# Editing a minibinder against a Leptospira DUF4325 protein

The target is a DUF4325 domain-containing protein from Leptospira, possibly just one domain of it: MNETVRLSFSGTDLSSRTYGQEQRLILEKLLQNGDKVTIDLRNIESISHSFADELFAVLYSKVGEKTFSEKINFIVKSEDLVQVISDSIRYRCNLQSV

The starting design is an 88-residue helical minibinder: MSEREKKFEELEKLAEELAEEFKKAVKEDPEYLDNLALFGIYGLDYLKEALKERDAKKAARYMRFAKMFIKDKFKEKTKEFEKIIKEV

Predicted complex (target, then binder):
Amino acid sequence: MNETVRLSFSGTDLSSRTYGQEQRLILEKLLQNGDKVTIDLRNIESISHSFADELFAVLYSKVGEKTFSEKINFIVKSEDLVQVISDSIRYRCNLQSV
Amino acid sequence: MSEREKKFEELEKLAEELAEEFKKAVKEDPEYLDNLALFGIYGLDYLKEALKERDAKKAARYMRFAKMFIKDKFKEKTKEFEKIIKEV
């Protein structure tokens, strides 16, 4: 069953690695079920590198480019948040051998 | 100039063309403008950096990342890039 699920977050500043891990596990289960997920960051003012790495970069490395781009969409108020997420994916990808 | 170096120079030219053409398309056409398009723009910037370093493995990874966010209009240039990078 393919559904679109909206995932939103507590607070305005996402900095906890543990919270990122918890949210990643939820996101992974949704993707395993075949759901599309909208990441709602409209109330978020900042994301730390550690949170972005744990939630998004680790996820990207596990599910791959195709799944990430096809199943995940973002709602943001600032392009800066997208850049932080992209930089975290870049950093983790540079650490991994191909 | 070595054959490998000639291929990197060709890849740099393709990457630069892709980056400029995609940025222009995103700025000029609302159909290309979304948050996922920014991953394409950033991915092509990472690609150019990897090519400057002559790191074929990083370049291939960044092209795979970027192409998932680039529209079908750029598909032929992306395929040409991927063909050449495999030869490096």
């Amino acid at each position: 069953m393919n559904e679109t699920v909206r995932l939103s977050f507590s607070g305005t500043d996402l900095s906890s690695r543990t919270y990122g891990q918890e949210q990643r596990l939820i996101l992974e289960k949704l993707l395993q079920n075949g759901d599309k997920v909208t990441i709602d960051l409209r109330n978020i003012e900042s994301i730390s590198h550690s949170f972005a790495d744990e939630l998004f970069a680790v996820l990207y490395s596990k599910v791959g480019e195709k799944t990430f781009s096809e199943k995940i969409n973002f709602i943001v108020k600032s392009e800066d948040l997208v850049q932080v997420i992209s930089d975290s994916i870049r950093y983790r990808c540079n650490l991994q051998s191909v | 100039m070595s054959e490998r170096e000639k291929k990197f120079e060709e890849l740099e030219k393709l990457a630069e063309e892709l980056a400029e053409e995609f940025k222009k398309a995103v700025k000029e056409d609302p159909e290309y403008l979304d948050n996922l398009a920014l991953f394409g723009i950033y991915g092509l910037d990472y690609l150019k950096e990897a090519l400057k370093e002559r790191d074929a493995k990083k370049a291939a990874r960044y092209m795979r990342f970027a192409k998932m966010f680039i529209k079908d209009k750029f598909k032929e240039k992306t395929k040409e890039f991927e063909k050449i990078i495999k030869e490096v």

The site on the target takes in helical residues from Y60 to S69, a strand from I72 to I75, the loop residues V76 and K77, a helical stretch from V82 to R90, and C93 and N94 in the loop beyond.

Every structure and binding outcome here comes from computation, and none from experiment. Each variant is compared with the baseline, the best design so far. At first this is the starting design, which the modelling cannot place on the target with confidence.

## 1. Resurfacing helix 3

Problem: What do K57Y, R61S, Y62E and F69H do together in the binder's helix 3?

Solution: Predicted affinity is lower. The edits remove positive charge and add an acid, but neither design has a dependable placement, so contacts cannot explain the result.

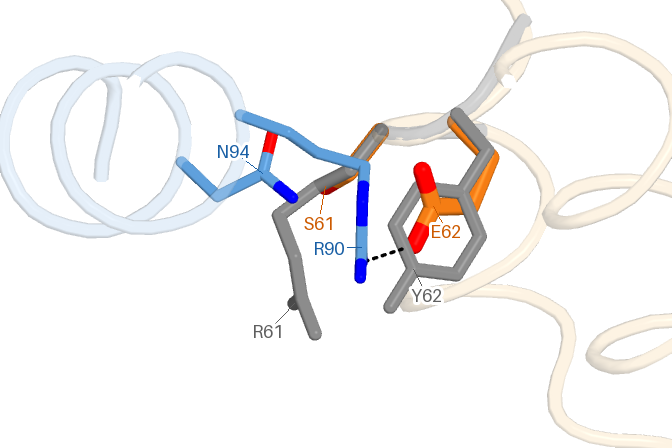
Y62E and R61S near target R90 and N94, with the old binder overlaid on the new pose, old side chains in gray, new ones in orange and target residues in blue. Each close-up shows one of several predicted models, with close polar atoms joined by dashes; the text goes by what most predictions agree on, which may be fewer bonds.

## 2. Rearranging the rings

Problem: How does the binder fare with L38F, F39L and Y42L in helix 2, plus K57R in helix 3?

Solution: The set is predicted to be harmful. Helix 2 stays hydrophobic while its side chains change shape, and the binding mode remains uncertain.

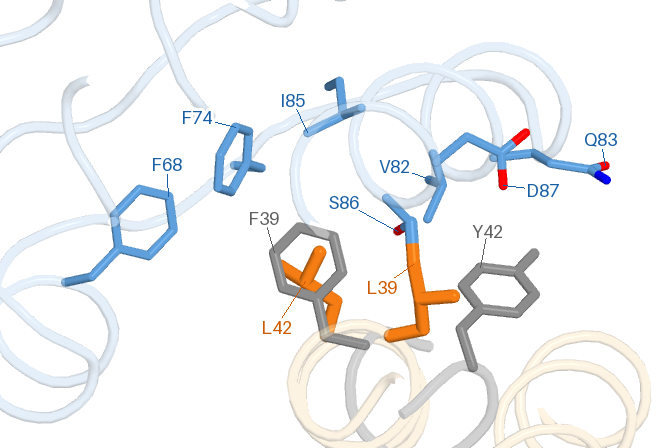
F39L and Y42L with target F74, V82, I85 and S86.

## 3. Amide to acid

Problem: What follows from N35D alone, in helix 2?

Solution: Predicted affinity drops. The edit adds negative charge with little change in shape, and there is no reliable interface in which to trace its effect.

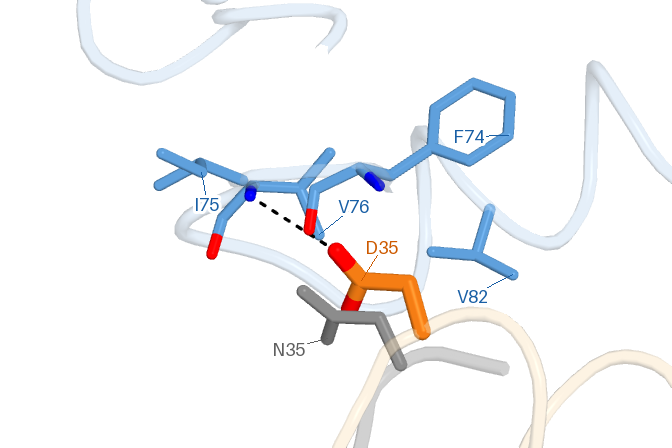
N35D beside target F74, I75, V76 and V82.

## 4. Larger rings and amides

Problem: Suppose helix 2 takes L36Q, L38Y and F39W, and helix 3 takes Y62N. What happens?

Solution: This variant has lower predicted affinity. The bigger rings offer more surface for packing, yet no trustworthy arrangement emerges.

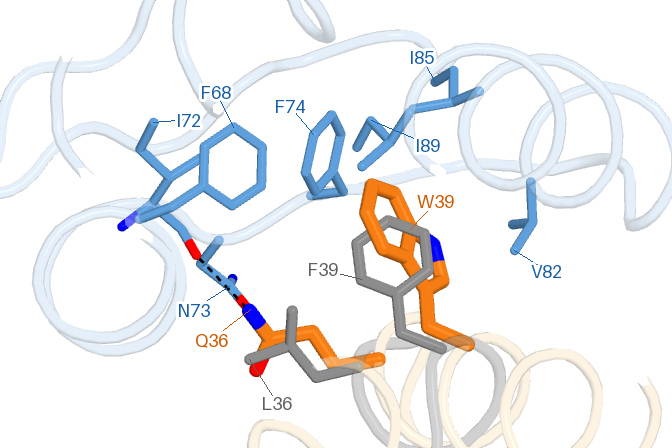
F39W and L36Q with target F68, I72, N73 and F74.

## 5. Replacing phenylalanines

Problem: What is the effect of F39V in helix 2 with F65H in helix 3?

Solution: The pair is predicted to be harmful. Both edits reduce hydrophobic surface, although with the placement unresolved we cannot say that this is the cause.

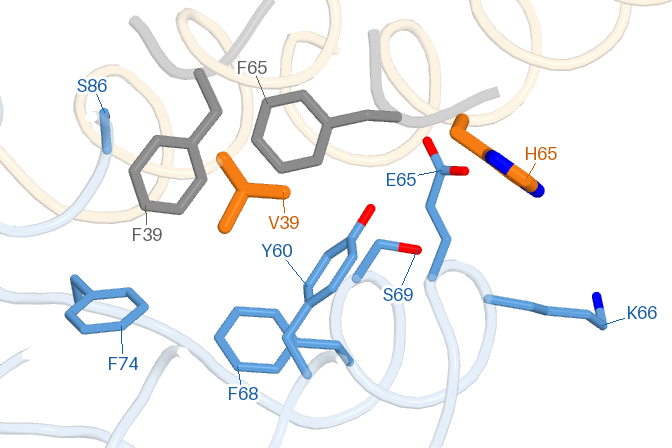
F39V and F65H with target Y60, E65, F68 and F74.

## 6. Adding tyrosines

Problem: Where do N35Y and E49D in helix 2, with M68V and F69Y in helix 3, leave the design?

Solution: Predicted affinity falls. Tyrosine can both pack and hydrogen-bond, but the model settles on no partners for these.

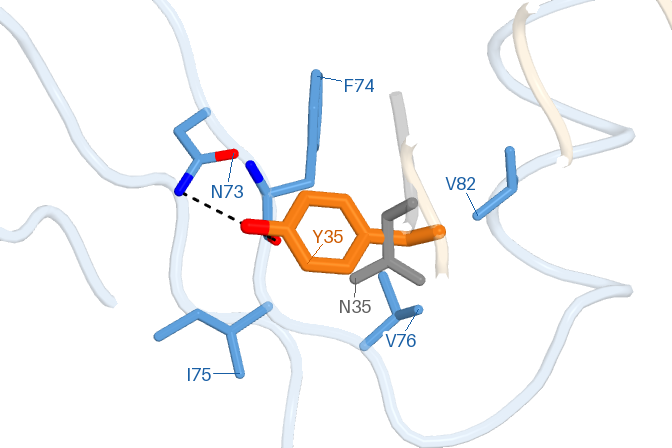
N35Y near target N73, F74, I75 and V76.

## 7. An amide at position 38

Problem: Does L38N, in helix 2, help or hurt?

Solution: It is predicted to be harmful. A polar side chain replaces a greasy one of similar size, and the docking stays too uncertain to show why that matters.

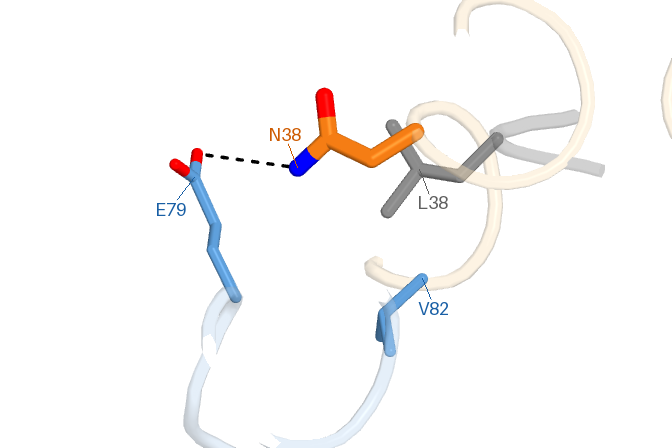
L38N with target E79 and V82.

## 8. A charge at position 38

Problem: And what about the longer, positively charged side chain of L38K?

Solution: Predicted affinity is lower here too, with no dependable contacts to interpret. The starting design remains the baseline.

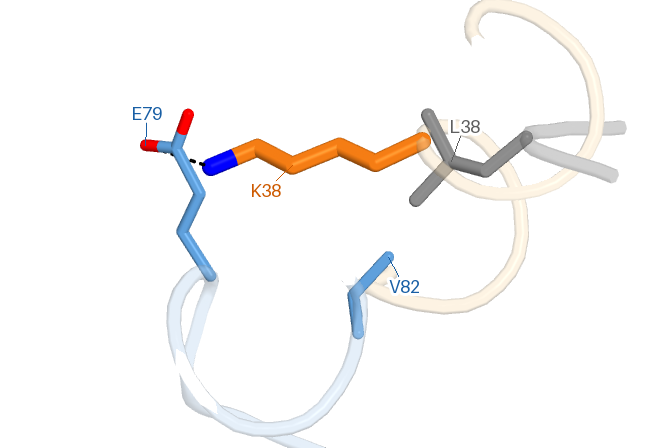
L38K with target E79 and V82.

## 9. Glycine and isoleucine

Problem: What comes of pairing L38G in helix 2 with F65I in helix 3?

Solution: The edits are predicted to be harmful. Glycine tends to loosen a helix, but that is only a guess at the reason, since the placement is still unclear.

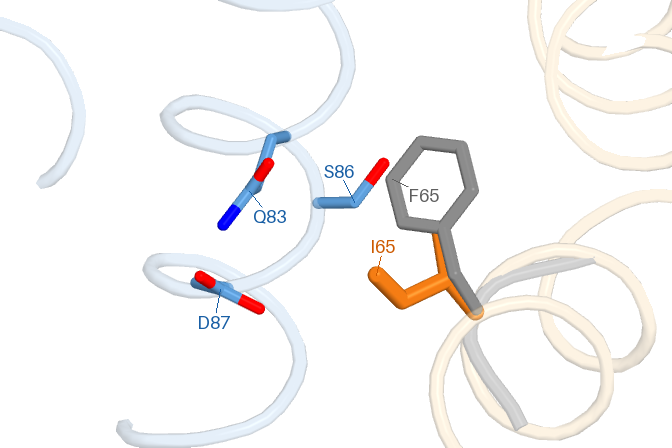
F65I near target Q83, S86 and D87, with the old binder overlaid on the new pose.

## 10. Polar residues on helix 2

Problem: How do N35D, L36N and L38K in helix 2 behave together with K79E in helix 4?

Solution: Predicted affinity is higher, and all four edits enter the baseline. The binder now has a credible position along the target's strand. Binder N36 hydrogen-bonds to the backbone of target I72 and F74 and lies against N73. Binder D35 and K38 both hydrogen-bond to the backbone of target V76, with D35 also resting on I75 and V76, and K38 on V82. Binder E79 makes no lasting contact.

An exposed strand offers backbone groups that polar side chains can satisfy and leucine side chains cannot, which may explain the gain. N35D and L38K each lowered predicted affinity alone, so any benefit from them seems to depend on context. No single edit can take the credit.

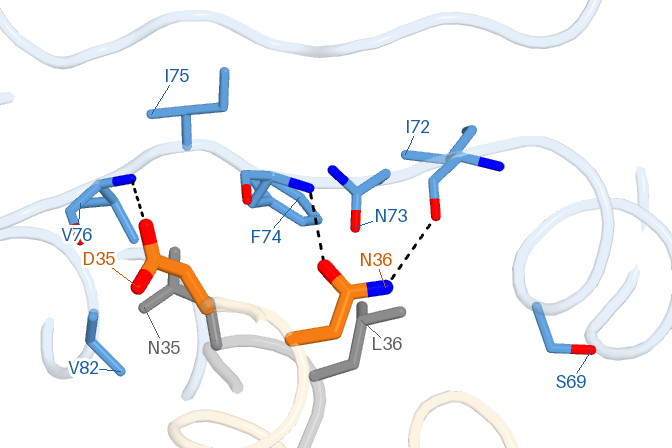
L36N and N35D with target I72, N73, F74, I75 and V76.

## 11. An acid at position 62

Problem: What does Y62D do in helix 3 of this baseline?

Solution: Predicted affinity is far higher, and the edit is kept. Binder Y62 packed against and hydrogen-bonded to target R90 and N94, whereas D62 forms a salt bridge with R90.

The surroundings shift as well. Binder E49 gives up its own bridge to target R90, and binder Y46 loses target S86 and D87. Binder R61 now rests on target R90 despite their like charges, and binder R64 hydrogen-bonds to the backbone of target C93. The short acid plausibly lets helix 3 sit better while offsetting the clustered positive charge. An acid here is no guarantee, since variant 1 carried Y62E among other edits and lacked the polar residues added to helix 2.

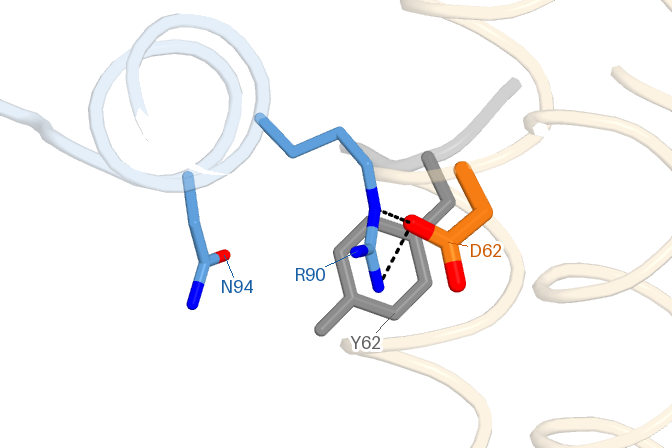
Y62D with target R90 and N94.

## 12. Exchanging rings and charges

Problem: What happens with D35Y, F39K and Y46E in helix 2, and D62W in helix 3?

Solution: Predicted affinity is far lower, and the baseline stands. The binder no longer has a reliable position. In the baseline, binder F39 nestles among target F74, V76, V82 and I85, an oily patch that probably suits lysine poorly. The edits also replace binder D35, which bonds to the backbone of target V76, and binder Y46 and D62, which both engage target R90. Any of these could contribute.

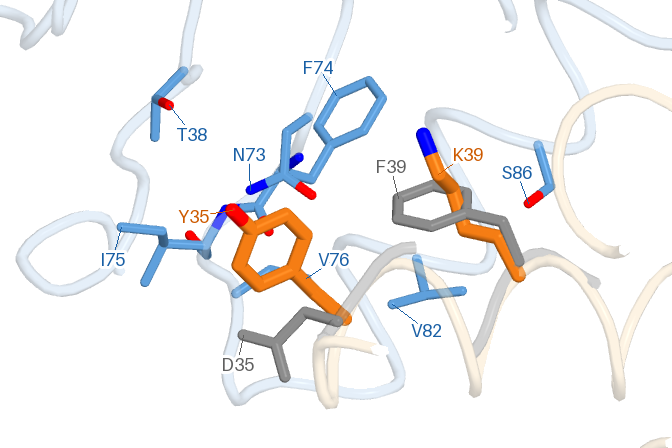
F39K and D35Y near target F74, I75, V76 and V82, with the variant overlaid on the earlier design's pose.

## 13. Serines on helix 2

Problem: How do the smaller polar side chains of N36S and K38S compare?

Solution: They are predicted to be harmful and are not kept. Binder S36 hydrogen-bonds to target N73 and the backbone of F74, but lacks the bond N36 made to I72. Binder S38 still touches target V82 but loses the bond to the V76 backbone. Binder F69 gains packing on target F74, evidently without making up the difference. Serine may simply be too short at one or both positions.

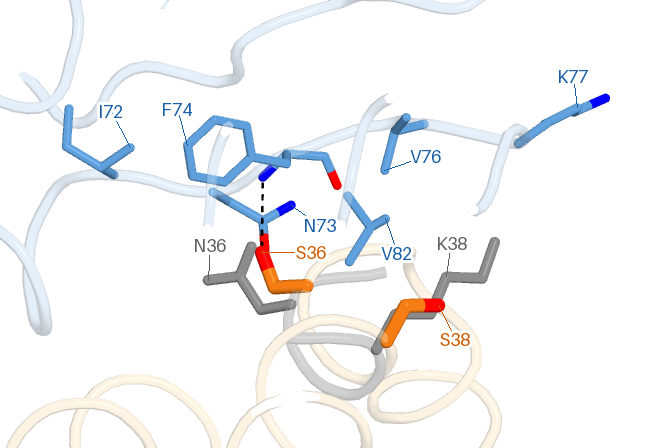
N36S and K38S with target I72, N73, F74, V76 and V82.

## 14. Leucine and arginine

Problem: What is the result of Y46L in helix 2 with K67R in helix 3?

Solution: The pair is predicted to be helpful and joins the baseline. Binder L46 packs against target R90, as the tyrosine did. Binder K67 only grazed target E65, but R67 lies against it and forms a salt bridge, while binder R64 loses its own. Binder Y42 also trades packing on target V82 for a hydrogen bond to D87.

Arginine's broad charged tip may pair better with the glutamate, and the smaller leucine may give binder Y42 room to shift. Neither edit is tested alone.

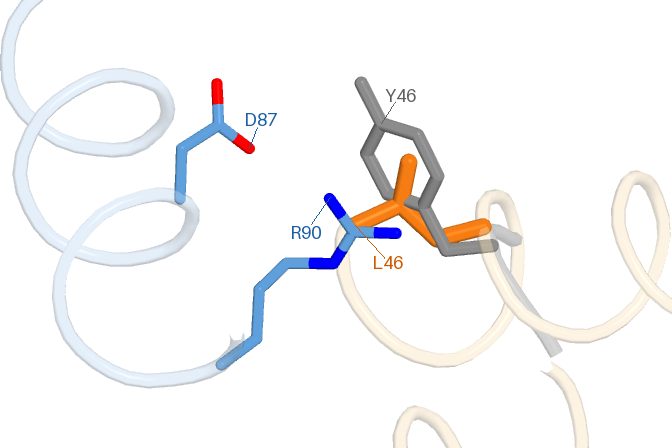
Y46L with target D87 and R90.

## 15. Asparagines on both helices

Problem: What do Y42N in helix 2 and R67N in helix 3 change?

Solution: Predicted affinity is lower, so the baseline stays. Binder Y42 lay across target Q83 and S86 and hydrogen-bonded to D87, while N42 instead touches V82 and bonds to S86. Binder N67 has no steady partner, and binder R64 resumes the bridge to target E65. Binder K38 also loses its packing on target V82. The shorter side chains probably cover less of the target, though their effects cannot be separated.

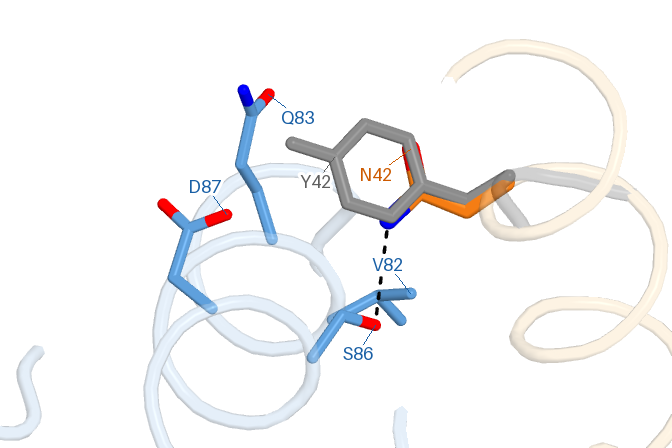
Y42N with target V82, Q83, S86 and D87.

## 16. A loop position

Problem: What does D34T do in the loop just before helix 2?

Solution: It is predicted to be harmless, with essentially no change, and the baseline keeps D34. That residue only brushes target N73, and T34 makes no persistent contact, so the position appears peripheral.

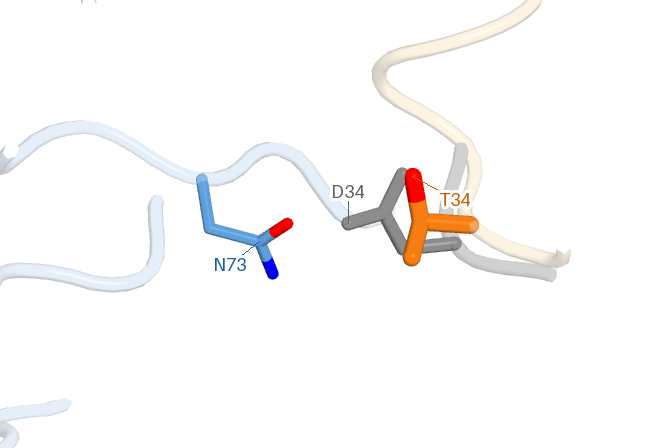
D34T beside target N73.

## What this target wants

The best design is variant 14, which carries N35D, L36N, L38K, Y46L, Y62D, K67R and K79E: MSEREKKFEELEKLAEELAEEFKKAVKEDPEYLDDNAKFGIYGLDLLKEALKERDAKKAARDMRFARMFIKDKFKEKTEEFEKIIKEV

Its modelled interface is confident, and its predicted affinity is far higher than that of the starting design.

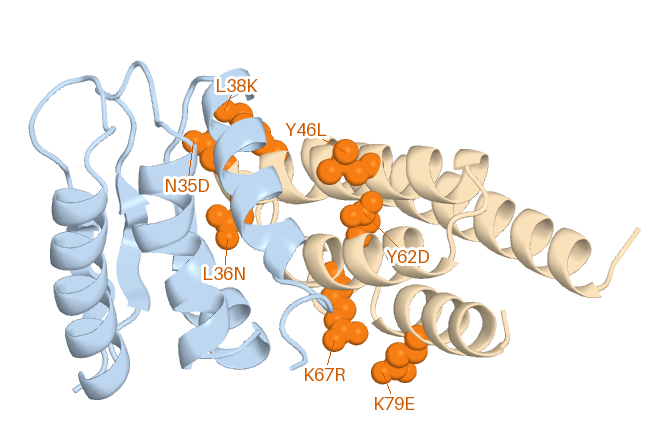
The whole final complex, with the target in pale blue, the binder in pale orange and side chains that differ from the start as orange spheres.

The predictions favor polar side chains that reach the backbone of target I72, F74 and V76, supplied together by binder D35, N36 and K38. They also favor an acid facing target R90, with binder D62 giving the clearest single-edit gain. Binder L46 packs on that same arginine, and binder R67 pairs with target E65.

Large side chains retained from the start supply much of the packing. Binder F39 covers target F74, V76, V82 and I85, and binder Y42 spans target Q83, S86 and D87. Binder F65 meets target S86, I89, R90 and C93, binder M68 meets target Y60, E65, F68 and S69, and binder R61 and R64 reach target C93 and N94.

The predictions argue against serines at binder positions 36 and 38, asparagines at 42 and 67, and charges at 39 and 46 combined with bulky rings at 35 and 62. Each of these warnings comes from edits made together, so it applies most firmly to the combination.